# Substitutions in an antibody Fv against a nitrile hydratase beta subunit domain

The target is a nitrile hydratase beta subunit domain-containing protein from Mycobacteriales.

Target sequence: MTQYKYAIGDRVTVRDGTSLFHTRTQAFTRGKTGVVVEYRPEWVIPEDEAWGRDTPERGGRLEPFYVVRFRQKDLWPNYTGFDIDTLETEFSEHWLEPAKEEQA

Starting Fv, with heavy (HC) and light (LC) chains each numbered sequentially: VH: QVQLVQSGAEVKKPGASVKVSCKASGYTFTHYNMHWVRQAPGQGLEWMGRIHPSYDDRKYAPRLQDRVTMTRDTSTSTVYMELSSLRSEDTAVYYCARESDTGLDYWGQGTTVTVSS VL: DVVMTQSPLSLPVTLGQPASISCKSSQSVNEGASMKFLNWFQQRPGQSPRRLIYEASIRDSGVPDRFSGSGSGTDFTLKISRVEAEDVGVYYCMQTHRLPYTFGQGTRLEIK

Computed backbone of the complex, before any changes:
Amino acid sequence: MTQYKYAIGDRVTVRDGTSLFHTRTQAFTRGKTGVVVEYRPEWVIPEDEAWGRDTPERGGRLEPFYVVRFRQKDLWPNYTGFDIDTLETEFSEHWLEPAKEEQA
Amino acid sequence: QVQLVQSGAEVKKPGASVKVSCKASGYTFTHYNMHWVRQAPGQGLEWMGRIHPSYDDRKYAPRLQDRVTMTRDTSTSTVYMELSSLRSEDTAVYYCARESDTGLDYWGQGTTVTVSS
Amino acid sequence: DVVMTQSPLSLPVTLGQPASISCKSSQSVNEGASMKFLNWFQQRPGQSPRRLIYEASIRDSGVPDRFSGSGSGTDFTLKISRVEAEDVGVYYCMQTHRLPYTFGQGTRLEIK
């Protein structure tokens, strides 16, 4: 049974990583915070797939995947659409970190 | 189809503890956070805390953190809230509520807890 | 803690007339420029709370379009364009930006 680190409704931030050759996240989402809206099945992470490691037997790492919702106005400095417009895209688990929580 | 069904009303004496249950159905229990909110008679709503489904992780309101414990049983899709050292001020209706991607979208029917001597 | 302040606390309204409820937070409840962690709930007499609005302005499924929400940062408003008898109850705003989550004091809407 797949164990998901994040629940639906969790606020997550896309890591602002520096791996130039293996990054499978959209650059405009890096450092941005969105809400987890849906799960996807475990899949071999795109970084390993890109190097031919497309199954666990070939050295592919399995991770849960998440659909994350952002406001488009938060993603693009010149966005001219509506404030409520969203974008949803997928991330493997290691590309996400918890949004900064307020003190309890 | 989503349903949160809570345990029945309780009458307790000061100093006792109460444990309220909330059974979830109609969705994948381990995918969503569960929150507890209470309402004293004639008063507003007070957030008590939440339990994270994946890690049994818990966050409590600071006013209550010394007395409240939230647990869950994934085999029965049930969340529990236990409040200890009860006082008359704890007399309230206690609600569970599920958090989805849009916030607290489904609420239980409420459990009345009465603390009297 | 983020303090949520509603006004008015008591709101008598004539049937068919508009109603407006203010909610002010002690600090911003926005994440980024536009993501707003502000919700509105209705509690009819004897019932559990029911969500009306999330993200300040998005109506929940099944909520009549006479309900609308607006605002950003620290100032939020719930409006009912034409009050109906079924709208009697207490209305709460709630922030989910910072722990602990907090509610406004409630606004009791009554038909006069």
């Amino acid at each position: 049974m797949t164990q998901y680190k994040y629940a639906i409704g969790d606020r997550v931030t896309v890591r602002d990583g520096t791996s130039l050759f293996h990054t499978r996240t959209q650059a405009f989402t890096r450092g941005k915070t969105g809400v987890v809206v849906e799960y996807r099945p475990e899949w071999v992470i795109p970084e390993d797939e890109a190097w031919g490691r497309d199954t666990p037997e070939r050295g592919g790492r399995l991770e849960p995947f998440y659909v994350v919702r952002f406001r488009q106005k938060d993603l693009w400095p010149n966005y001219t659409g509506f404030d409520i417009d969203t974008l949803e895209t997928e991330f493997s688990e290691h590309w996400l970190e918890p949004a900064k929580e307020e003190q309890a | 189809q989503v349903q949160l069904v809570q345990s029945g009303a309780e009458v307790k004496k000061p100093g006792a503890s109460v444990k309220v249950s909330c059974k979830a159905s109609g969705y994948t229990f381990t995918h969503y956070n569960m929150h507890w909110v209470r309402q004293a008679p004639g008063q507003g709503l007070e957030w008590m805390g939440r339990i994270h489904p994946s890690y049994d992780d818990r966050k409590y309101a600071p006013r209550l953190q010394d007395r409240v414990t939230m647990t869950r049983d994934t085999s029965t899709s049930t969340v529990y809230m236990e409040l200890s050292s009860l006082r008359s001020e704890d007399t309230a209706v206690y609600y569970c509520a599920r958090e989805s991607d849009t916030g607290l979208d489904y609420w239980g029917q409420g459990t009345t807890v009465t603390v009297s001597s | 803690d983020v303090v949520m302040t509603q006004s008015p606390l008591s709101l008598p309204v004539t049937l068919g007339q508009p109603a407006s409820i203010s909610c002010k937070s002690s600090q911003s409840v926005n994440e980024g420029a536009s993501m707003k962690f502000l919700n509105w709930f209705q509690q009819r007499p004897g019932q559990s709370p029911r969500r009306l609005i999330y993200e300040a302005s998005i109506r929940d499924s099944g909520v009549p379009d006479r309900f609308s929400g607006s605002g950003s940062g620290t100032d939020f408003t719930l409006k009912i364009s034409r009050v109906e008898a079924e709208d009697v109850g207490v209305y709460y705003c709630m922030q989910t930006h910072r722990l602990p989550y907090t509610f406004g004091q409630g606004t009791r809407l009554e038909i006069k």

All structures and binding effects here are computed predictions, not measurements.

## HC Y32->V + LC F37->E

Q: HC Y32 rests on target I8, and LC F37 on target R11. With valine and glutamate in their places, would predicted binding get stronger?

A: No, it would weaken greatly, and the starting design remains the template. No reliable complex is predicted, perhaps because both aromatic contacts are removed.

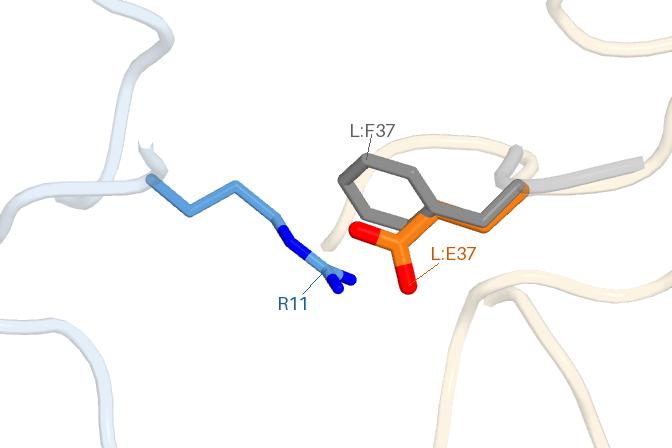
LC F37->E beside target R11, overlaid on the template's pose, with the old side chain gray, the new one orange and target residues blue. Dashes in these pictures mark polar contacts in a single prediction; some don't hold up in repeat predictions, and the text doesn't count them.

## HC H52->Y + LC M35->L + LC E55->Y

Q: HC H52 touches target A7, LC M35 lies against target R71, and LC E55 forms salt bridges with target R69 and R71. Does this mutant gain or lose predicted affinity?

A: It loses a great deal and has no dependable pose. Removing the charge that pairs with both arginines is one plausible cause.

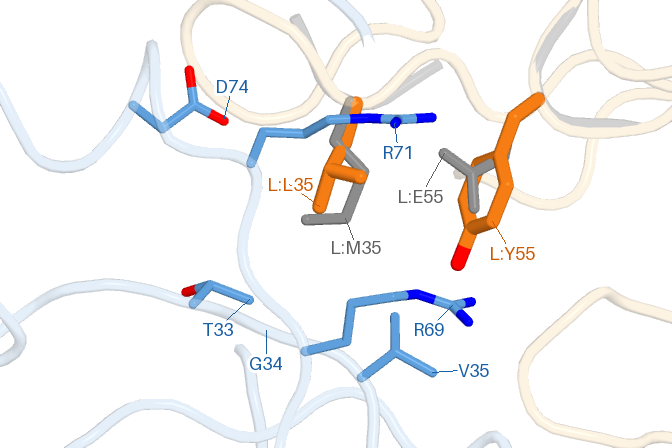
LC M35->L + LC E55->Y on the template's pose, near target V35, R69 and R71.

## HC E99->F + LC A33->K

Q: HC E99 grazes target I8 and G9, while LC A33 makes a backbone hydrogen bond to target D74. Is this pair good or bad news for binding?

A: Good news: predicted binding rises, and this mutant becomes the template. HC F99 settles on target G9, and LC K33 keeps the backbone bond while reaching target K73. HC Y55 gains target Q3, as HC H52 eases off target A7. The phenyl ring may help by covering the backbone that glycine leaves exposed.

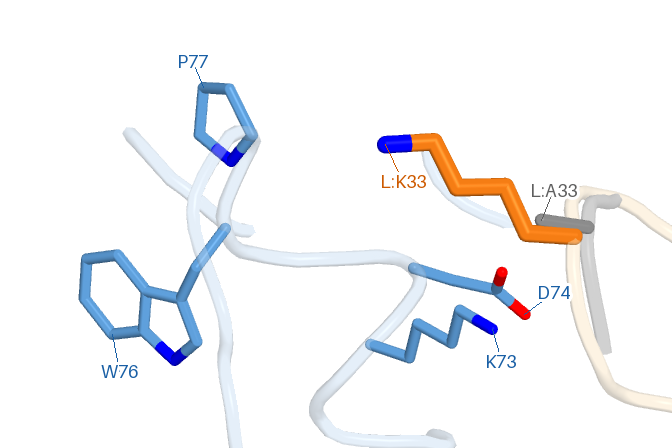
LC A33->K with target K73, D74, W76 and P77.

## HC H52->L + HC Y55->E

Q: In CDR-H2, HC H52 skims target Y4 through A7, and HC Y55 leans on target Q3 and K5. What affinity change is expected from leucine and glutamate here?

A: A large decrease, with no credible complex. Losing both rings may leave the target's N-terminal loop poorly supported.

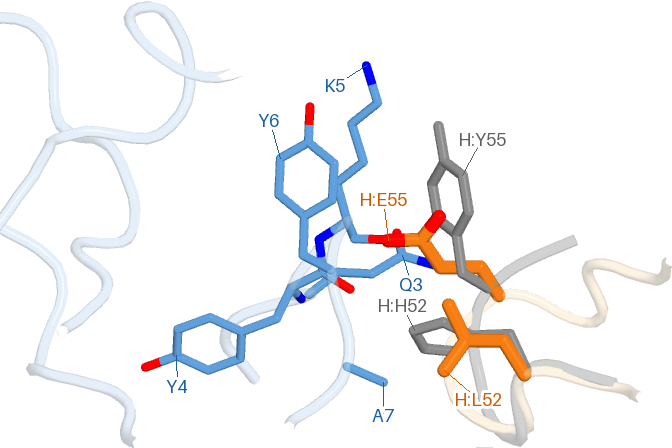
HC H52->L + HC Y55->E on the template's pose, along target Q3 through A7.

## HC S100->A + LC G32->L + LC R98->K

Q: HC S100 brushes target I8 and G9, and LC G32 brushes target D74. LC R98 hydrogen-bonds to the target K100 backbone and touches target E101. What do these substitutions do to predicted affinity?

A: They reduce it sharply, leaving the pose uncertain. CDR-L1 may need glycine's small size or flexibility, and lysine may not reproduce arginine's hydrogen bonding.

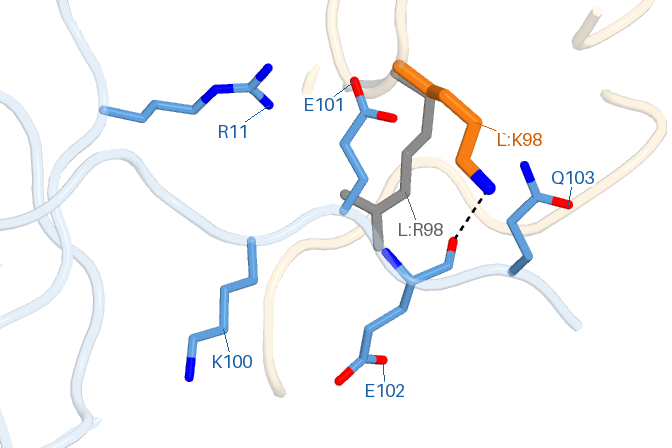
LC R98->K with target R11 and K100 through Q103.

## HC S100->V + LC G32->Y

Q: HC S100 has only faint contact with target I8 and G9, as LC G32 does with target D74. With valine and tyrosine swapped in, is the binder predicted to hold on any differently?

A: Yes, it loses much of its hold, and no trustworthy pose emerges. Added bulk may crowd or distort either loop.

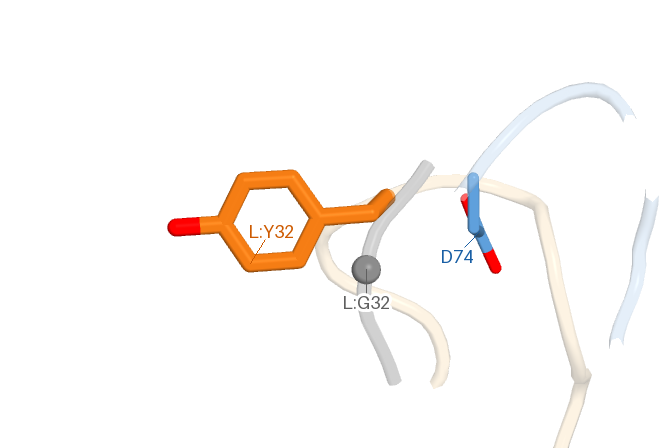
LC G32->Y on the template's pose, beside target D74.

## HC Y55->V + HC S100->G + HC D101->P

Q: HC Y55 contacts target Q3 and K5, and HC S100 grazes target I8 and G9. HC D101 touches target V37 and holds target R69 by a salt bridge and a backbone hydrogen bond. Would this mutant's predicted binding be stronger?

A: Yes, it would, and all three substitutions enter the template. HC P101 gives up the salt bridge but keeps the other contacts and adds target I8. HC V55 and HC G100 make only light contact. Proline may suit the nonpolar patch, with the adjacent glycine letting CDR-H3 accommodate it.

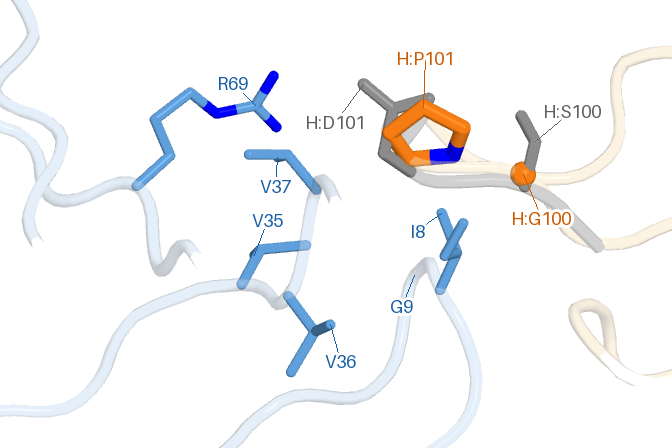
HC S100->G + HC D101->P with target I8, G9, V37 and R69.

## HC H31->Y + HC Y32->E

Q: HC H31 pairs backbone to backbone with target I8 and touches target Y39, while HC Y32 covers target I8. Does this mutant gain or lose predicted affinity?

A: It loses heavily and cannot be placed reliably. A carboxylate is probably a poor substitute for a ring against isoleucine, though the larger HC Y31 could also contribute.

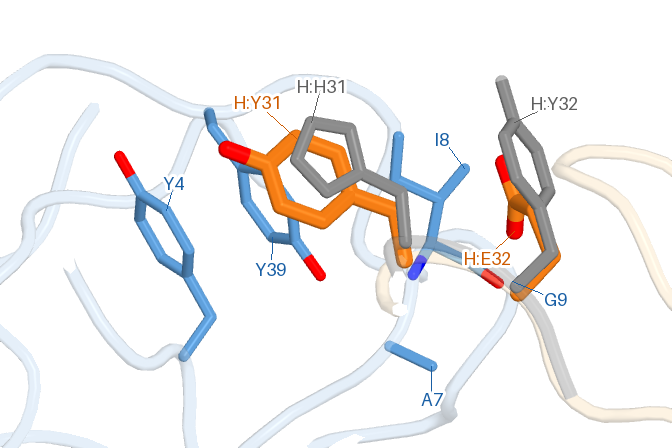
HC H31->Y + HC Y32->E on the template's pose, near target I8 and Y39.

## HC H31->M + LC K33->T

Q: HC H31 meets target I8 and Y39, and the LC K33 backbone bonds to target D74. Are methionine and threonine good or bad news here?

A: Neutral news: predicted binding is about the same, and the template stays. HC M31 keeps both contacts and LC T33 hydrogen-bonds to target D74, which may explain the tolerance. LC E31 loses target R11 and T33, possibly offset by LC R98 no longer sitting near the like charge of target R11.

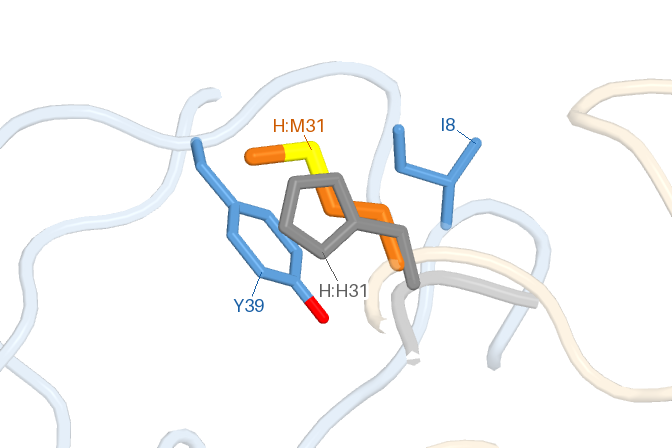
HC H31->M with target I8 and Y39.

## HC Y32->G + LC E31->K + LC R98->K

Q: HC Y32 covers target I8, and LC E31 salt-bridges target R11 and touches target T33. LC R98, also near target R11, contacts target K100 through Q103. What is the expected affinity change for this mutant?

A: A large decrease, without a convincing complex. Glycine removes the ring, and LC K31 would probably repel target R11, but the effects cannot be separated.

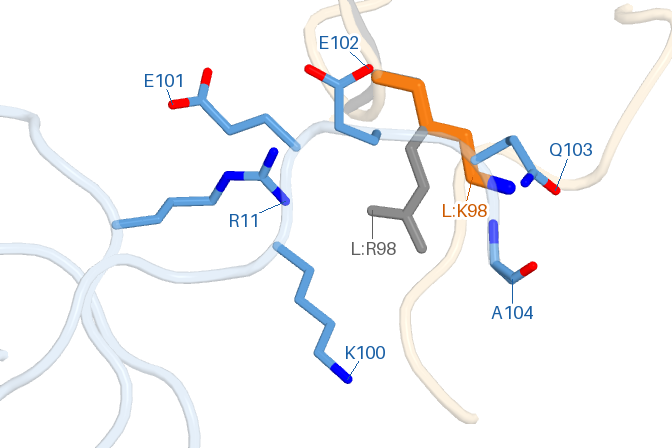
LC R98->K on the template's pose, near target R11 and K100 through A104.

## HC H52->N + LC K33->E

Q: HC H52 now hydrogen-bonds to the backbone of target K5 and A7, and LC K33 bonds to target D74. What does this pair do to predicted affinity?

A: It leaves it about the same, and the template is kept. HC N52 only skims the target, while LC E33 retains the bond. HC H31 gains a backbone bond to target Y39, and LC S34 reaches target R71. LC position 33 probably tolerates charge reversal because its backbone does the bonding.

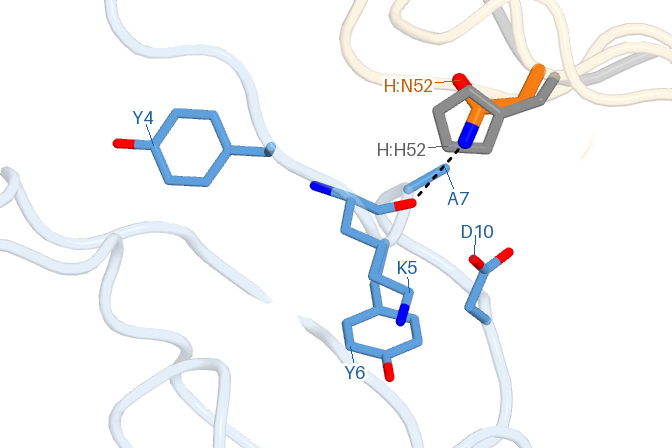
HC H52->N with target Y4 through A7 and D10.

## HC T30->R + HC P101->H

Q: HC T30 grazes target Y39. HC P101 sits on target I8 and V37, with a backbone bond to target R69. With arginine and histidine swapped in, does the predicted hold change?

A: Yes, it loosens. HC H101 keeps only target V37, and HC R30 hardly reaches target Y4. LC R98 loses its bonds to the target backbone, though LC L99 gains target A104. Histidine may fit the nonpolar patch less well than proline.

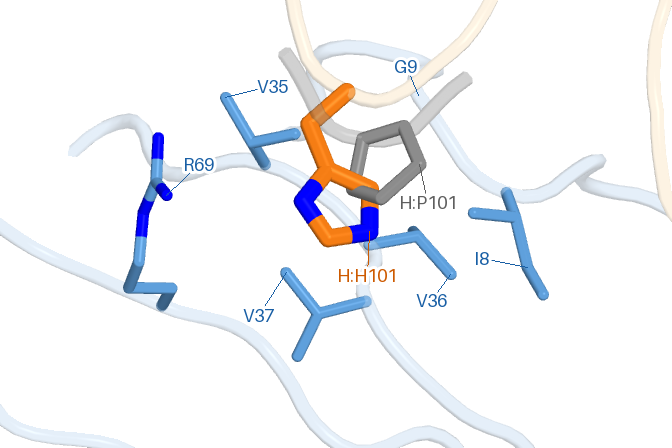
HC P101->H with target I8, V37 and R69.

## HC N33->F + HC P101->W

Q: HC N33 hydrogen-bonds to target D10, and HC P101 contacts target I8, V37 and R69. If both became aromatic, would predicted binding get stronger?

A: No, it would weaken greatly, with no reliable pose. Phenylalanine cannot supply asparagine's hydrogen bond, and tryptophan may be too large for proline's place.

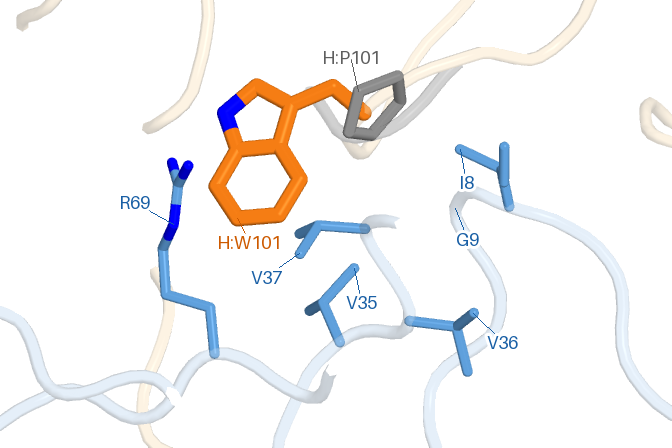
HC P101->W with target I8, V37 and R69.

## HC N33->Y + LC M35->R

Q: HC N33 bonds to target D10, while LC M35 nestles against target V35, F70 and R71. Does this mutant gain or lose predicted affinity?

A: It loses a great deal, and its placement is uncertain. Tyrosine may be too long to preserve the bond, and arginine may be repelled by target R69 and R71.

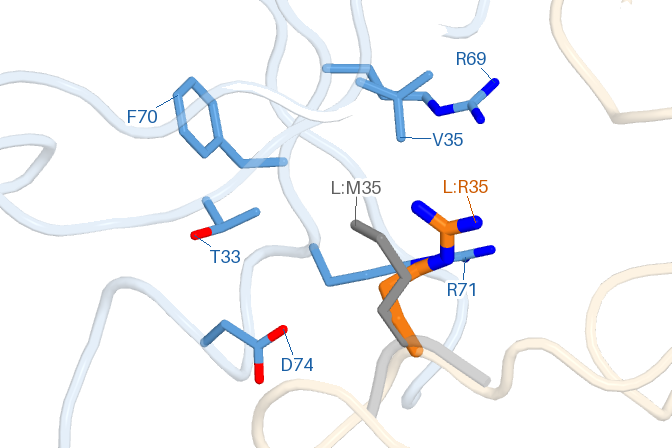
LC M35->R on the template's pose, near target V35, R69, F70 and R71.

## LC F37->L + LC H97->F

Q: LC F37 lies against target R11, which LC H97 holds through a backbone hydrogen bond. Are leucine and phenylalanine good or bad news here?

A: Good news: predicted binding rises, and this mutant becomes the template. Both contacts survive, and LC F97 adds target E101. LC R98 trades its bonds to the target backbone for a salt bridge with target E101 and no longer crowds target R11. Better charge pairing may underlie the gain.

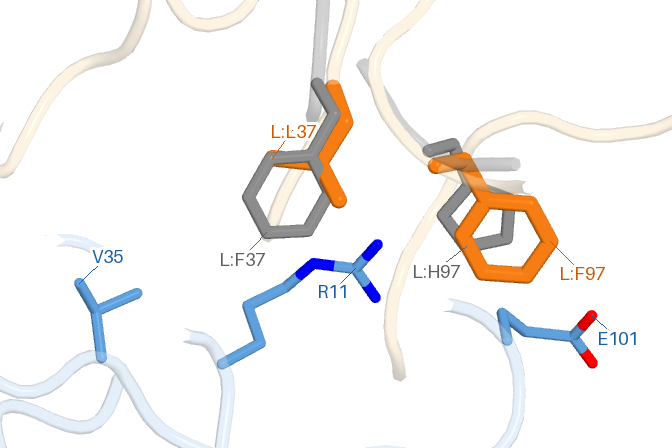
LC F37->L + LC H97->F with target R11, V35 and E101.

## HC H31->V + HC S54->R

Q: HC H31 touches target I8 and Y39 and bonds to the former's backbone. HC S54 makes a backbone bond to target Q3. What affinity change is expected from valine and arginine here?

A: A decrease. HC V31 preserves its contacts, whereas HC R54 merely rests against target Q3. The lost hydrogen bond is a possible cause, although valine may share responsibility.

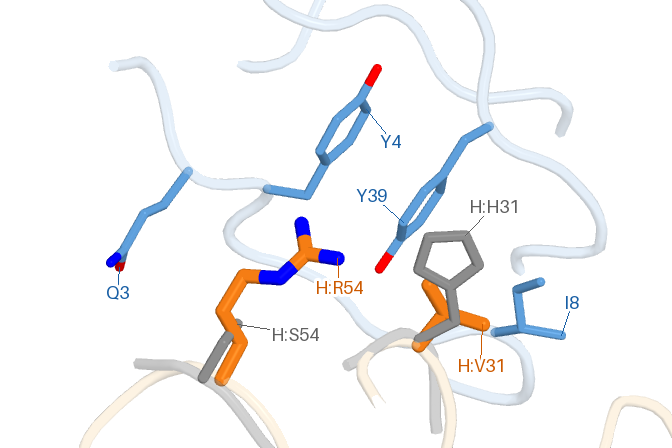
HC H31->V + HC S54->R with target Q3, Y4, I8 and Y39.

## HC V55->H + LC L99->F

Q: HC V55 touches target Q3, and LC L99 touches target E102 and A104. What do these substitutions do to predicted affinity?

A: They leave it essentially alone, and the template stands. HC H55 bonds to the target K5 backbone, while LC F99 only grazes target E101 and E102. New contacts from HC H52, HC P101 and LC E31 to target A7, V37 and R11, respectively, may help balance the lost packing.

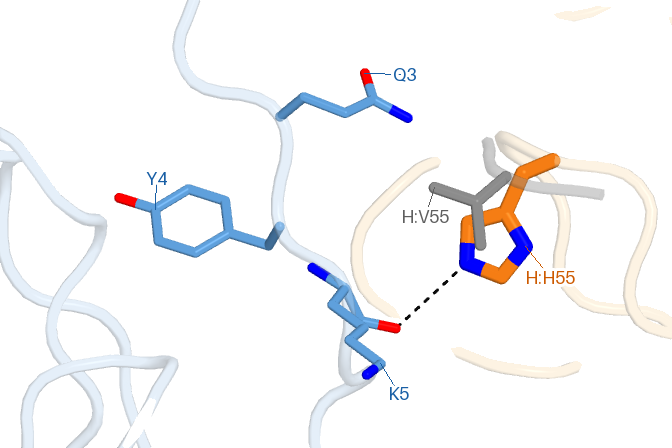
HC V55->H with target Q3, Y4 and K5.

## The resulting design and what the target wants

The best design carries HC Y55->V + HC E99->F + HC S100->G + HC D101->P + LC A33->K + LC F37->L + LC H97->F. It has a confidently modelled interface and is predicted to bind far better than the start.

Final sequence: VH: QVQLVQSGAEVKKPGASVKVSCKASGYTFTHYNMHWVRQAPGQGLEWMGRIHPSVDDRKYAPRLQDRVTMTRDTSTSTVYMELSSLRSEDTAVYYCARFGPTGLDYWGQGTTVTVSS VL: DVVMTQSPLSLPVTLGQPASISCKSSQSVNEGKSMKLLNWFQQRPGQSPRRLIYEASIRDSGVPDRFSGSGSGTDFTLKISRVEAEDVGVYYCMQTFRLPYTFGQGTRLEIK

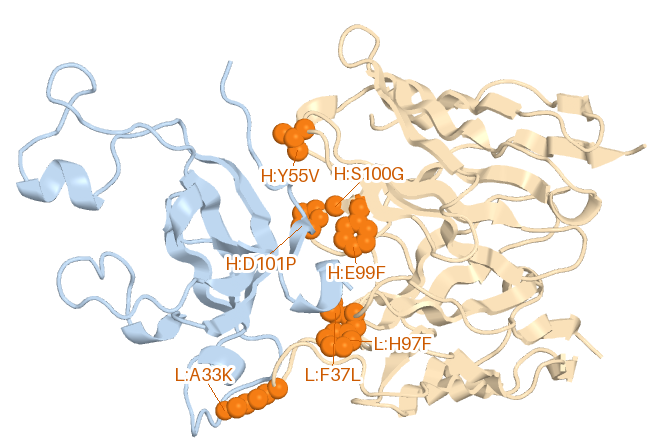
The final complex, with the target pale blue, the binder pale orange and substituted side chains as orange spheres.

Every mutant combines substitutions, so preferences at single positions are inferences. Around target I8 and G9, the predictions favor rings at HC Y32, HC F99 and HC P101, with glycine at HC 100 and a small hydrogen-bonding residue, HC N33, facing target D10.

They also favor complementary charges: LC E31, LC E55, LC K36 and LC R98 pair with target R11, R71, D83 and E101, respectively. Nonpolar LC M35, LC L37 and LC F97 add packing, while backbone bonds anchor CDR-L1 to target D74 and CDR-L3 to target R11. LC 33 accepts varied side chains, and HC 31, HC 52 and HC 55 accept some changes.

The predictions argue against removing the HC Y32 ring, adding bulk at LC 32, HC 33 or HC 101, and placing positive charge at LC 31 or LC 35, beside the target's arginines.